# Nanobody design against a Chlorella thioredoxin domain-containing protein

The target was a thioredoxin domain-containing protein from Chlorella, possibly a single domain of it.

Target sequence: MQAPQLVTPTPLADAAALADALQRDRLQVVELYADWAGPTQALPTFWRKVAMEHGGQLPLDLSTACYEKCHDAPALAGHSSTSQPKFLLFKGGKQVACVEGVDPPGLLAAVNKQLAAASGAAAAHRSSDSEEE

Starting nanobody, numbered sequentially along the chain: QVQLQESGGGLVQAGGSLRLSCAASGQTSSIWFMGWFRQAPGKEREFVALIFLSDGETYYADSVQGRFTISRDNAETTVYLQMNSLKPEDTAVYYCAAYLRGRGGDELGEFYWGQGTQVTVSS

Structure prediction before any mutation:
């Protein structure tokens, strides 16, 4: 029996690394944390559970970014350093959601909304069966 | 389809305790996790606590950590929220929620909600 793997977010060292990550053609989930606090330790098992529900791999890219090291990035305009982590969801280089604090149901709802929007746009018009009403 | 039946709300003085219950019925084998949310007047609904039914792992909002405990009945699909050291800012309608797994093939899961139960904490 294979032991479950922890999901390890990719640390983004600076604004350039963040910009590069946001260009990928997948849903990007970035934990924004304050330098003094560090990234949360509360969610690695949550993300592993999400991965297992999707065939063993997350349907998204998971990263961390220190606000103080990345604050010049345009993607972080309007955000500030706080004691609670923020989870910023990006699609197509634009922020599409923000979940503050440790909130697994909020994260799941936000992720599902973005996955459904992509799937629904492609599938809804083609998965209606050919049976004529 | 899942139906959620909440109970246990009421009026309590600050410093007191209250225990909420939520019984699930219907397609309960599809439930991945259950939890509690709350909504105070004029505020958005916020996460309080959840428990995964497979392994009992729990998560709490920062505002209730250390004061509230979510638990479950292993034989029944029922969850409880033990609320201790209650404060006036805990006053809200508390909603039970269940998240059902998708059936596969890109079908995503979804939330089902209870009707809500009022908790009022007087100073």
């Amino acid at each position: 029996m294979q032991a479950p793997q922890l999901v390890t977010p990719t640390p983004l060292a600076d604004a350039a690394a963040l910009a590069d990550a946001l260009q990928r053609d997948r849903l990007q989930v970035v934990e924004l944390y304050a330098d003094w606090a560090g990234p949360t330790q509360a969610l690695p098992t949550f993300w592993r559970k999400v991965a297992m529900e999707h065939g063993g791999q997350l349907p998204l890219d998971l990263s961390t970014a220190c606000y103080e090291k990345c604050h010049d990035a345009p993607a972080l305009a309007g955000h500030s350093s706080t004691s609670q982590p923020k989870f910023l969801l990006f699609k197509g280089g634009k922020q599409v959601a923000c979940v503050e604090g440790v909130d697994p149901p909020g994260l799941l709802a936000a992720v599902n909304k973005q996955l459904a929007a992509a799937s629904g746009a492609a599938a809804a018009h083609r998965s209606s069966d050919s049976e004529e009403e | 389809q899942v139906q959620l039946q909440e109970s246990g709300g009421g009026l309590v003085q600050a410093g007191g305790s209250l225990r909420l219950s939520c019984a699930a019925s219907g397609q309960t084998s599809s439930i991945w996790f259950m939890g509690w949310f709350r909504q105070a007047p004029g505020k958005e609904r916020e996460f309080v606590a959840l428990i995964f039914l497979s392994d009992g792992e729990t998560y709490y909002a920062d505002s209730v950590q250390g004061r509230f405990t979510i638990s479950r009945d292993n034989a029944e699909t029922t969850v409880y929220l033990q609320m201790n050291s209650l404060k006036p800012e805990d006053t809200a309608v508390y909603y039970c929620a269940a998240y059902l797994r998708g059936r596969g093939g890109d079908e995503l899961g979804e939330f089902y909600w209870g009707q809500g139960t009022q908790v009022t904490v007087s100073s």

All structures and outcomes here were computed by structure prediction rather than measured in an assay.

## CDR2 and CDR3 around target P105, K49 and E53

The first candidate carried L50N in the binder's CDR2, where the leucine had packed against target P104 and P105. It was expected to be a stronger binder than the starting design and became the best design so far. The asparagine kept only the P105 contact, while binder F47 and Y59 reached target V102 and Y59 drew away from target F46. The benefit may have come from letting these neighbors settle differently.

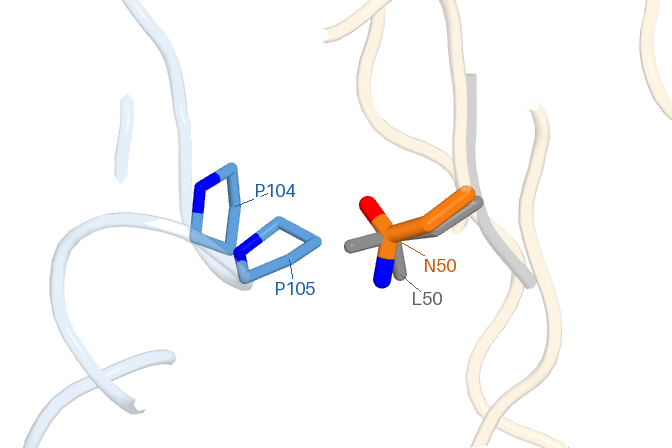
L50N beside target P104 and P105, with the old side chain in gray, the new one in orange and target residues in blue. Throughout, dashed lines are the polar contacts of just the one model drawn; only those that persist from model to model count as bonds in the text.

The next candidate added E57D in CDR2 and D106P and E107G in CDR3. Binder E57 had hydrogen-bonded to target T45 and formed a salt bridge with K49, whereas D106 and E107 had no steady partners. This combination was also expected to bind more strongly, and all three substitutions were carried forward. In a shifted pose, D57 kept the salt bridge, P106 packed against target E53 and H54, G107 grazed N112, and binder Y59 regained target F46. Removing negative charge near target E53 may have helped, but no single substitution could be credited.

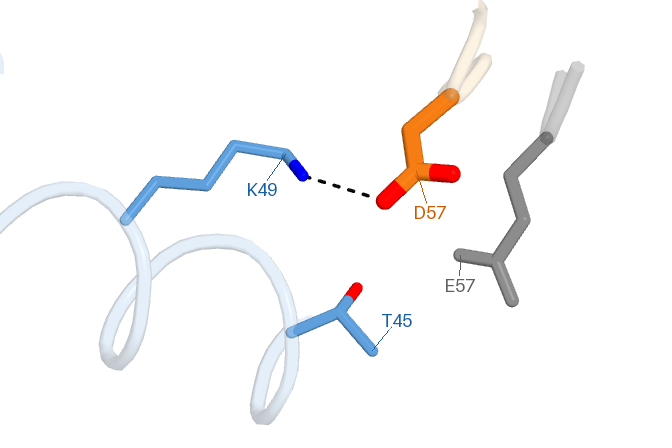
E57D with target T45 and K49.

L108M changed a binder CDR3 leucine that by then only brushed target D129. A stronger binder was predicted, so the methionine joined the best design so far. It made no steady contact with the target, leaving the gain unexplained.

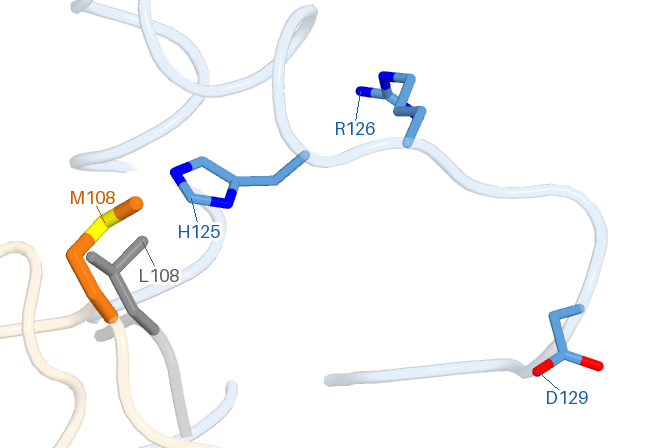
L108M with target H125, R126 and D129.

In CDR3, F111L replaced a ring that lay against target P105. The candidate was expected to be about as strong a binder as the best design so far, which kept F111. The leucine had no steady partner, suggesting that the ring's contact with the proline contributed little.

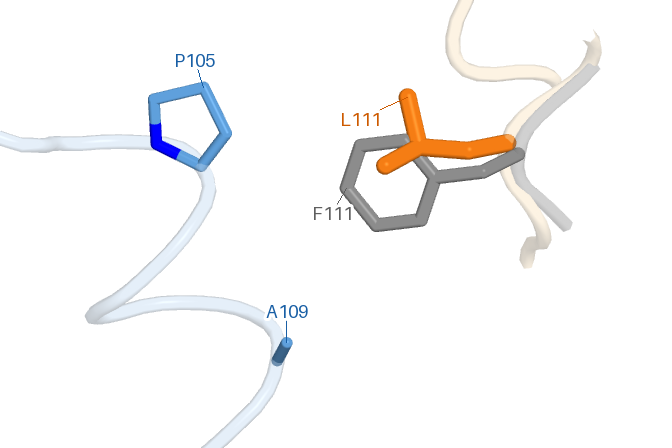
F111L with target P105 and A109.

R101A removed the CDR3 arginine that formed a salt bridge with target E53. The expected result was a much weaker binder, and R101 stayed. Alanine scarcely reached E53, and binder P106 lost its packing there too. A long, positively charged side chain probably both paired with the glutamate and held the loop against this helix.

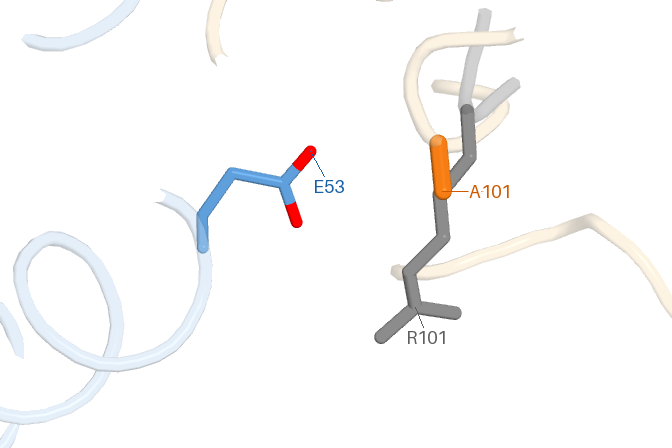
R101A with target E53.

## The CDR loops around target K49 and L108

One candidate combined F52L and D55N in CDR2 with F111Y in CDR3. Binder F52 had packed on target F46 and K49, D55 had paired with the charge of K49, and F111 had rested on P105. A far weaker binder was predicted, and none of the substitutions was kept. No reliable pose emerged. Losing both a ring and a charge beside K49 was a plausible cause, though this candidate could not separate the effects.

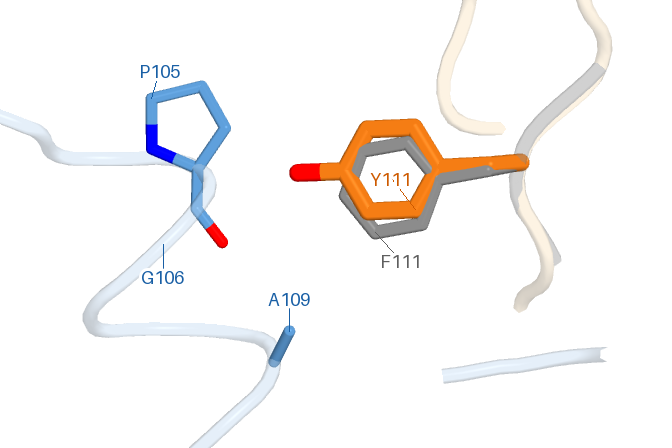
F111Y with target P105, G106 and A109, the variant laid onto the earlier design's pose.

W32R altered the CDR1 tryptophan that lay across target K49, E53 and L108. This candidate was expected to be a much weaker binder and was set aside. It could not be placed on the target with confidence. Arginine might in principle pair with E53, but it probably made a poor replacement for a broad ring covering L108 and the hydrocarbon stem of the like-charged K49.

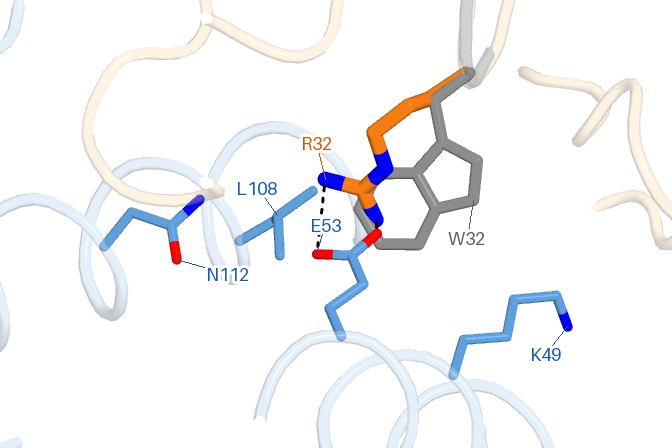
W32R with target K49, E53, L108 and N112.

F33L, F52L and P106S together changed all three CDRs. Binder F33 had covered target P105 and L108, F52 had met F46 and K49, and P106 had lain against E53 and H54. The candidate was dropped, as it was expected to bind far more weakly. Again there was no dependable pose. Trading two rings for leucines may have thinned the hydrophobic packing, but the individual costs were unresolved.

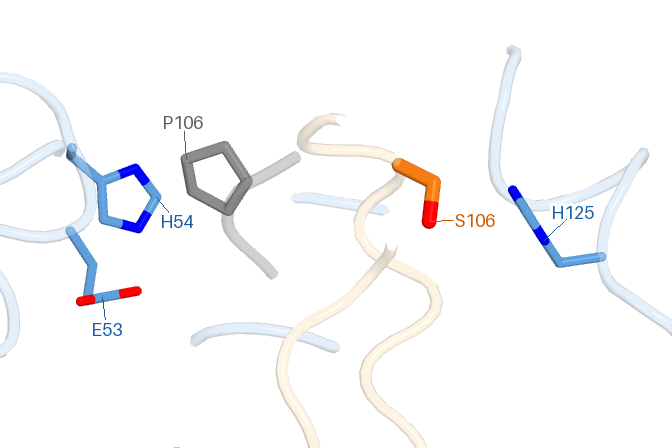
P106S with target E53, H54 and H125, the variant laid onto the earlier design's pose.

## CDR3 along the target helices

G107T put a branched side chain where the binder's glycine had only grazed target N112. The prediction was for a weaker binder, so glycine remained. Threonine packed against target N112 and A116, and the pose shifted. Added contact was thus no guarantee of improvement, perhaps because the loop needed glycine's small size or backbone freedom.

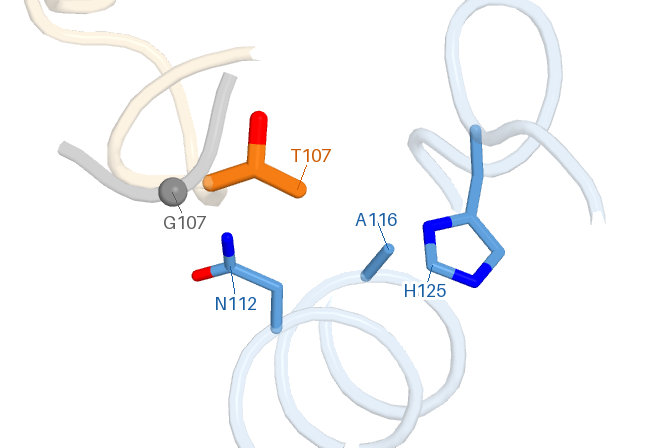
G107T with target N112, A116 and H125.

Binder Y99 packed on target L108 and hydrogen-bonded to N112. With Y99V, the candidate was expected to be a much weaker binder, and the tyrosine was retained. Valine made no steady contact, and new packing between binder M108 and target L108 did not compensate. The short side chain apparently could reach neither of the tyrosine's partners.

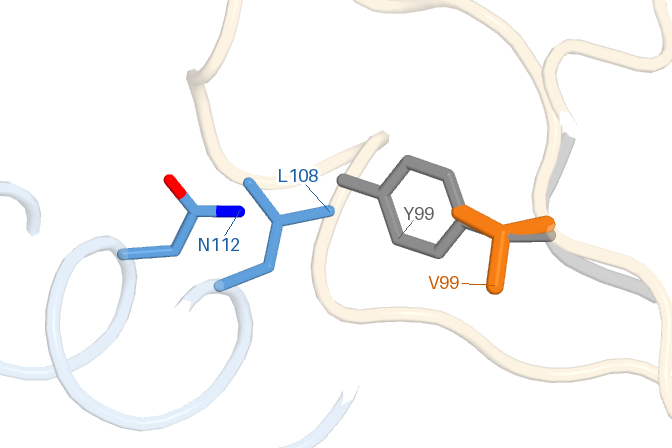
Y99V with target L108 and N112.

P106G replaced the binder proline resting on target E53 and H54. Expected binding strength was essentially unchanged, and the best design so far kept its proline. The glycine backbone hydrogen-bonded to both target residues, while binder G107 bonded to target N112 and M108 packed on N112 and A116. A more flexible loop seemed to offset the lost packing with other contacts.

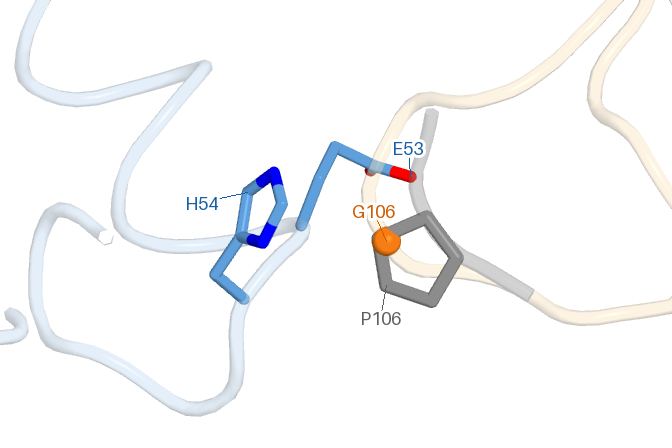
P106G with target E53 and H54.

## CDR2 beside target F46 and K49

D57S removed a binder aspartate that packed against target K49 and formed a salt bridge with it. The candidate was expected to be a weaker binder and was not adopted. Serine still hydrogen-bonded to the lysine, but a neutral hydroxyl was probably a poorer partner than the carboxylate that either aspartate or glutamate had supplied.

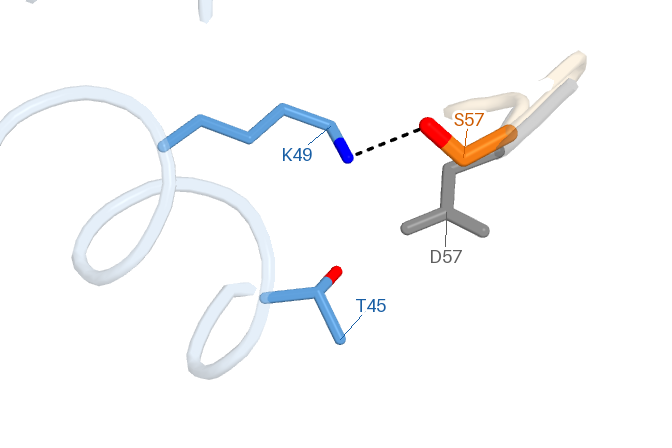
D57S with target T45 and K49.

F52R introduced a positive charge in place of the binder ring that packed on target F46 and K49. A much weaker binder was expected, so F52 stayed. No convincing pose was found. The arginine would have sacrificed aromatic packing and may also have repelled K49.

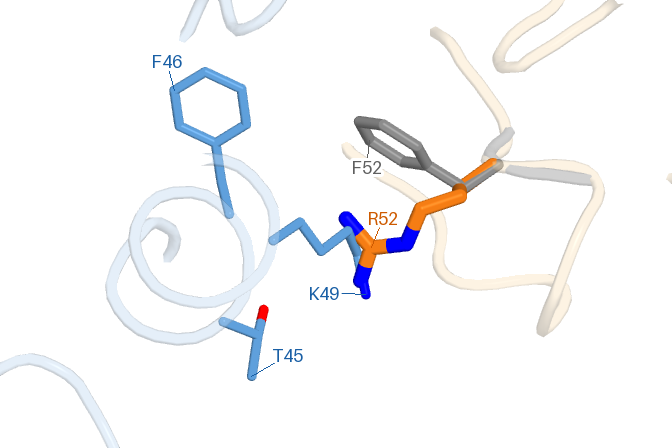
F52R with target T45, F46 and K49, the variant laid onto the earlier design's pose.

F52L, now on its own, exchanged the same ring beside target F46 and K49 for an aliphatic side chain. It too was expected to be a far weaker binder and was rejected. Its pose was likewise uncertain. Hydrophobicity alone therefore seemed insufficient here, pointing to the ring's size and flat shape. This substitution could by itself have accounted for the outcomes of both earlier combinations containing it, leaving the effects of D55N, F111Y, F33L and P106S unknown.

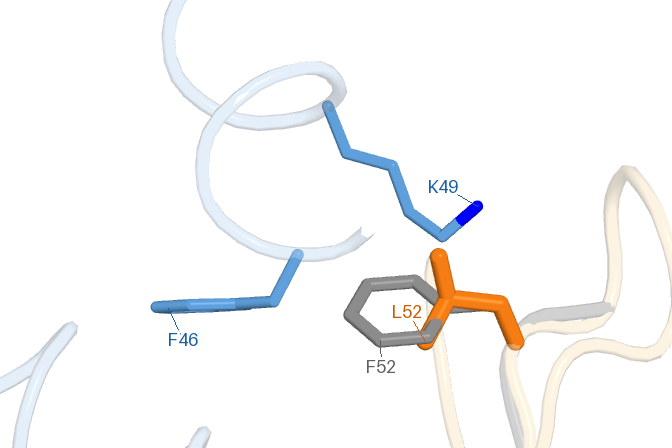
F52L with target F46 and K49, the variant laid onto the earlier design's pose.

## Contacts with target E53, P105 and L108

Another candidate joined W32L and R101A with the reversion N50L. Binder W32 had spanned target K49, E53 and L108, R101 had paired with E53, and N50 had touched P105. The set was expected to give a much weaker binder and was discarded. In a shifted pose, L32 packed on target V50 and E53, L50 met F46 and P105, and A101 hardly touched E53. Binder Y59 also lost its hydrogen bonds to target T45 and the F46 backbone. Because R101A alone had been very costly, the contribution of W32L could not be judged.

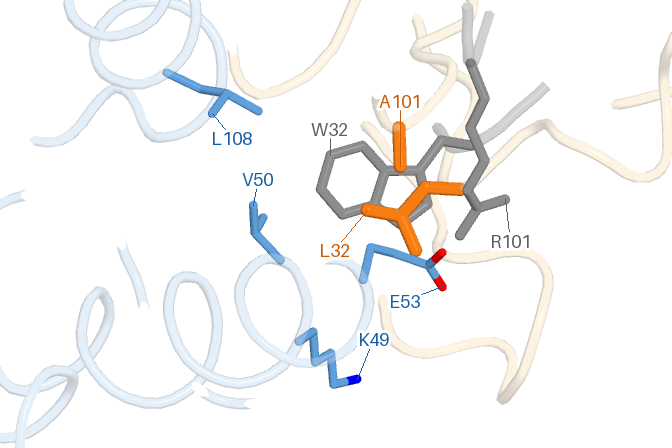
W32L and R101A with target K49, V50, E53 and L108.

Y99L placed leucine where the binder's tyrosine had packed on target L108 and hydrogen-bonded to N112. The candidate was expected to be a much weaker binder, leaving Y99 in place. The pose moved, and leucine made only glancing contact with target L108. As with valine, the likely deficit was the tyrosine's reach, ring and hydroxyl, whose roles these variants did not separate.

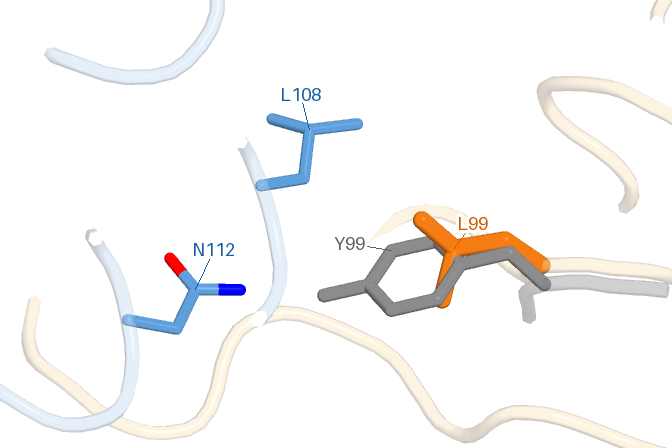
Y99L with target L108 and N112.

F111D put a carboxylate in place of the binder ring on target P105. Predicted binding was far weaker, and the substitution was not kept. Aspartate made no steady contact, and the pose shifted. Since leucine had lost the same contact with little effect, the likelier problem was a charge near a nonpolar surface or a disturbance of CDR3 itself.

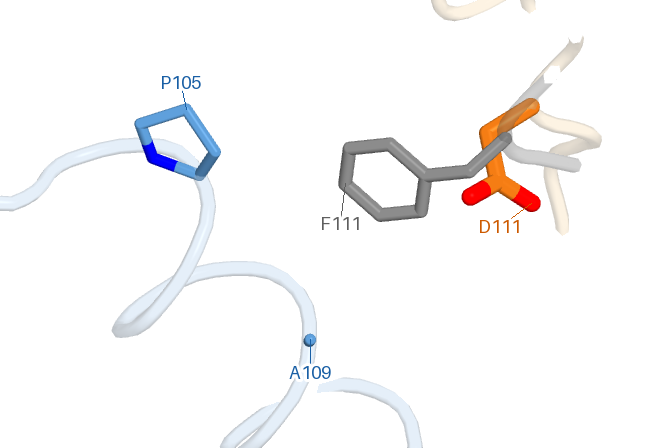
F111D with target P105 and A109.

## What the target wants from a binder

The best design overall carried L50N, E57D, D106P, E107G and L108M. It had a confidently modelled interface and was expected to be a much stronger binder than the starting nanobody.

Final sequence: QVQLQESGGGLVQAGGSLRLSCAASGQTSSIWFMGWFRQAPGKEREFVANIFLSDGDTYYADSVQGRFTISRDNAETTVYLQMNSLKPEDTAVYYCAAYLRGRGGPGMGEFYWGQGTQVTVSS

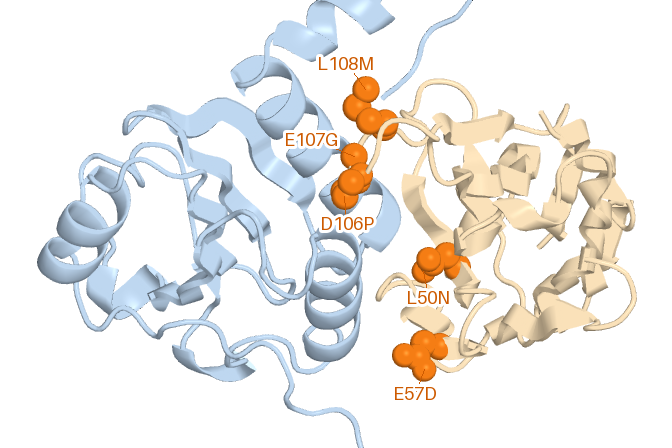
The whole final complex, with the target in pale blue, the binder in pale orange and side chains differing from the start as orange spheres.

The predictions favored large aromatic side chains at three binder positions: W32 across target K49, E53 and L108, F52 against F46 and K49, and Y99 on L108 with a hydrogen bond to N112. They also favored complementary charges, with binder R101 facing target E53 and an acid at binder position 57 facing K49. Binder F33, F37 and F47 covered the surface around target P105, Y59 bonded to T45 and F46, and D55 paired with K49, although none of these was substituted alone.

Elsewhere in the binder, the predictions preferred asparagine to leucine at 50, methionine to leucine at 108 and glycine to threonine at 107. Position 106 accepted proline or glycine, and 111 accepted phenylalanine or leucine. They argued against arginine at 32 or 52, smaller aliphatic residues at 52 or 99, loss of the charge at 57 or 101, and aspartate at 111.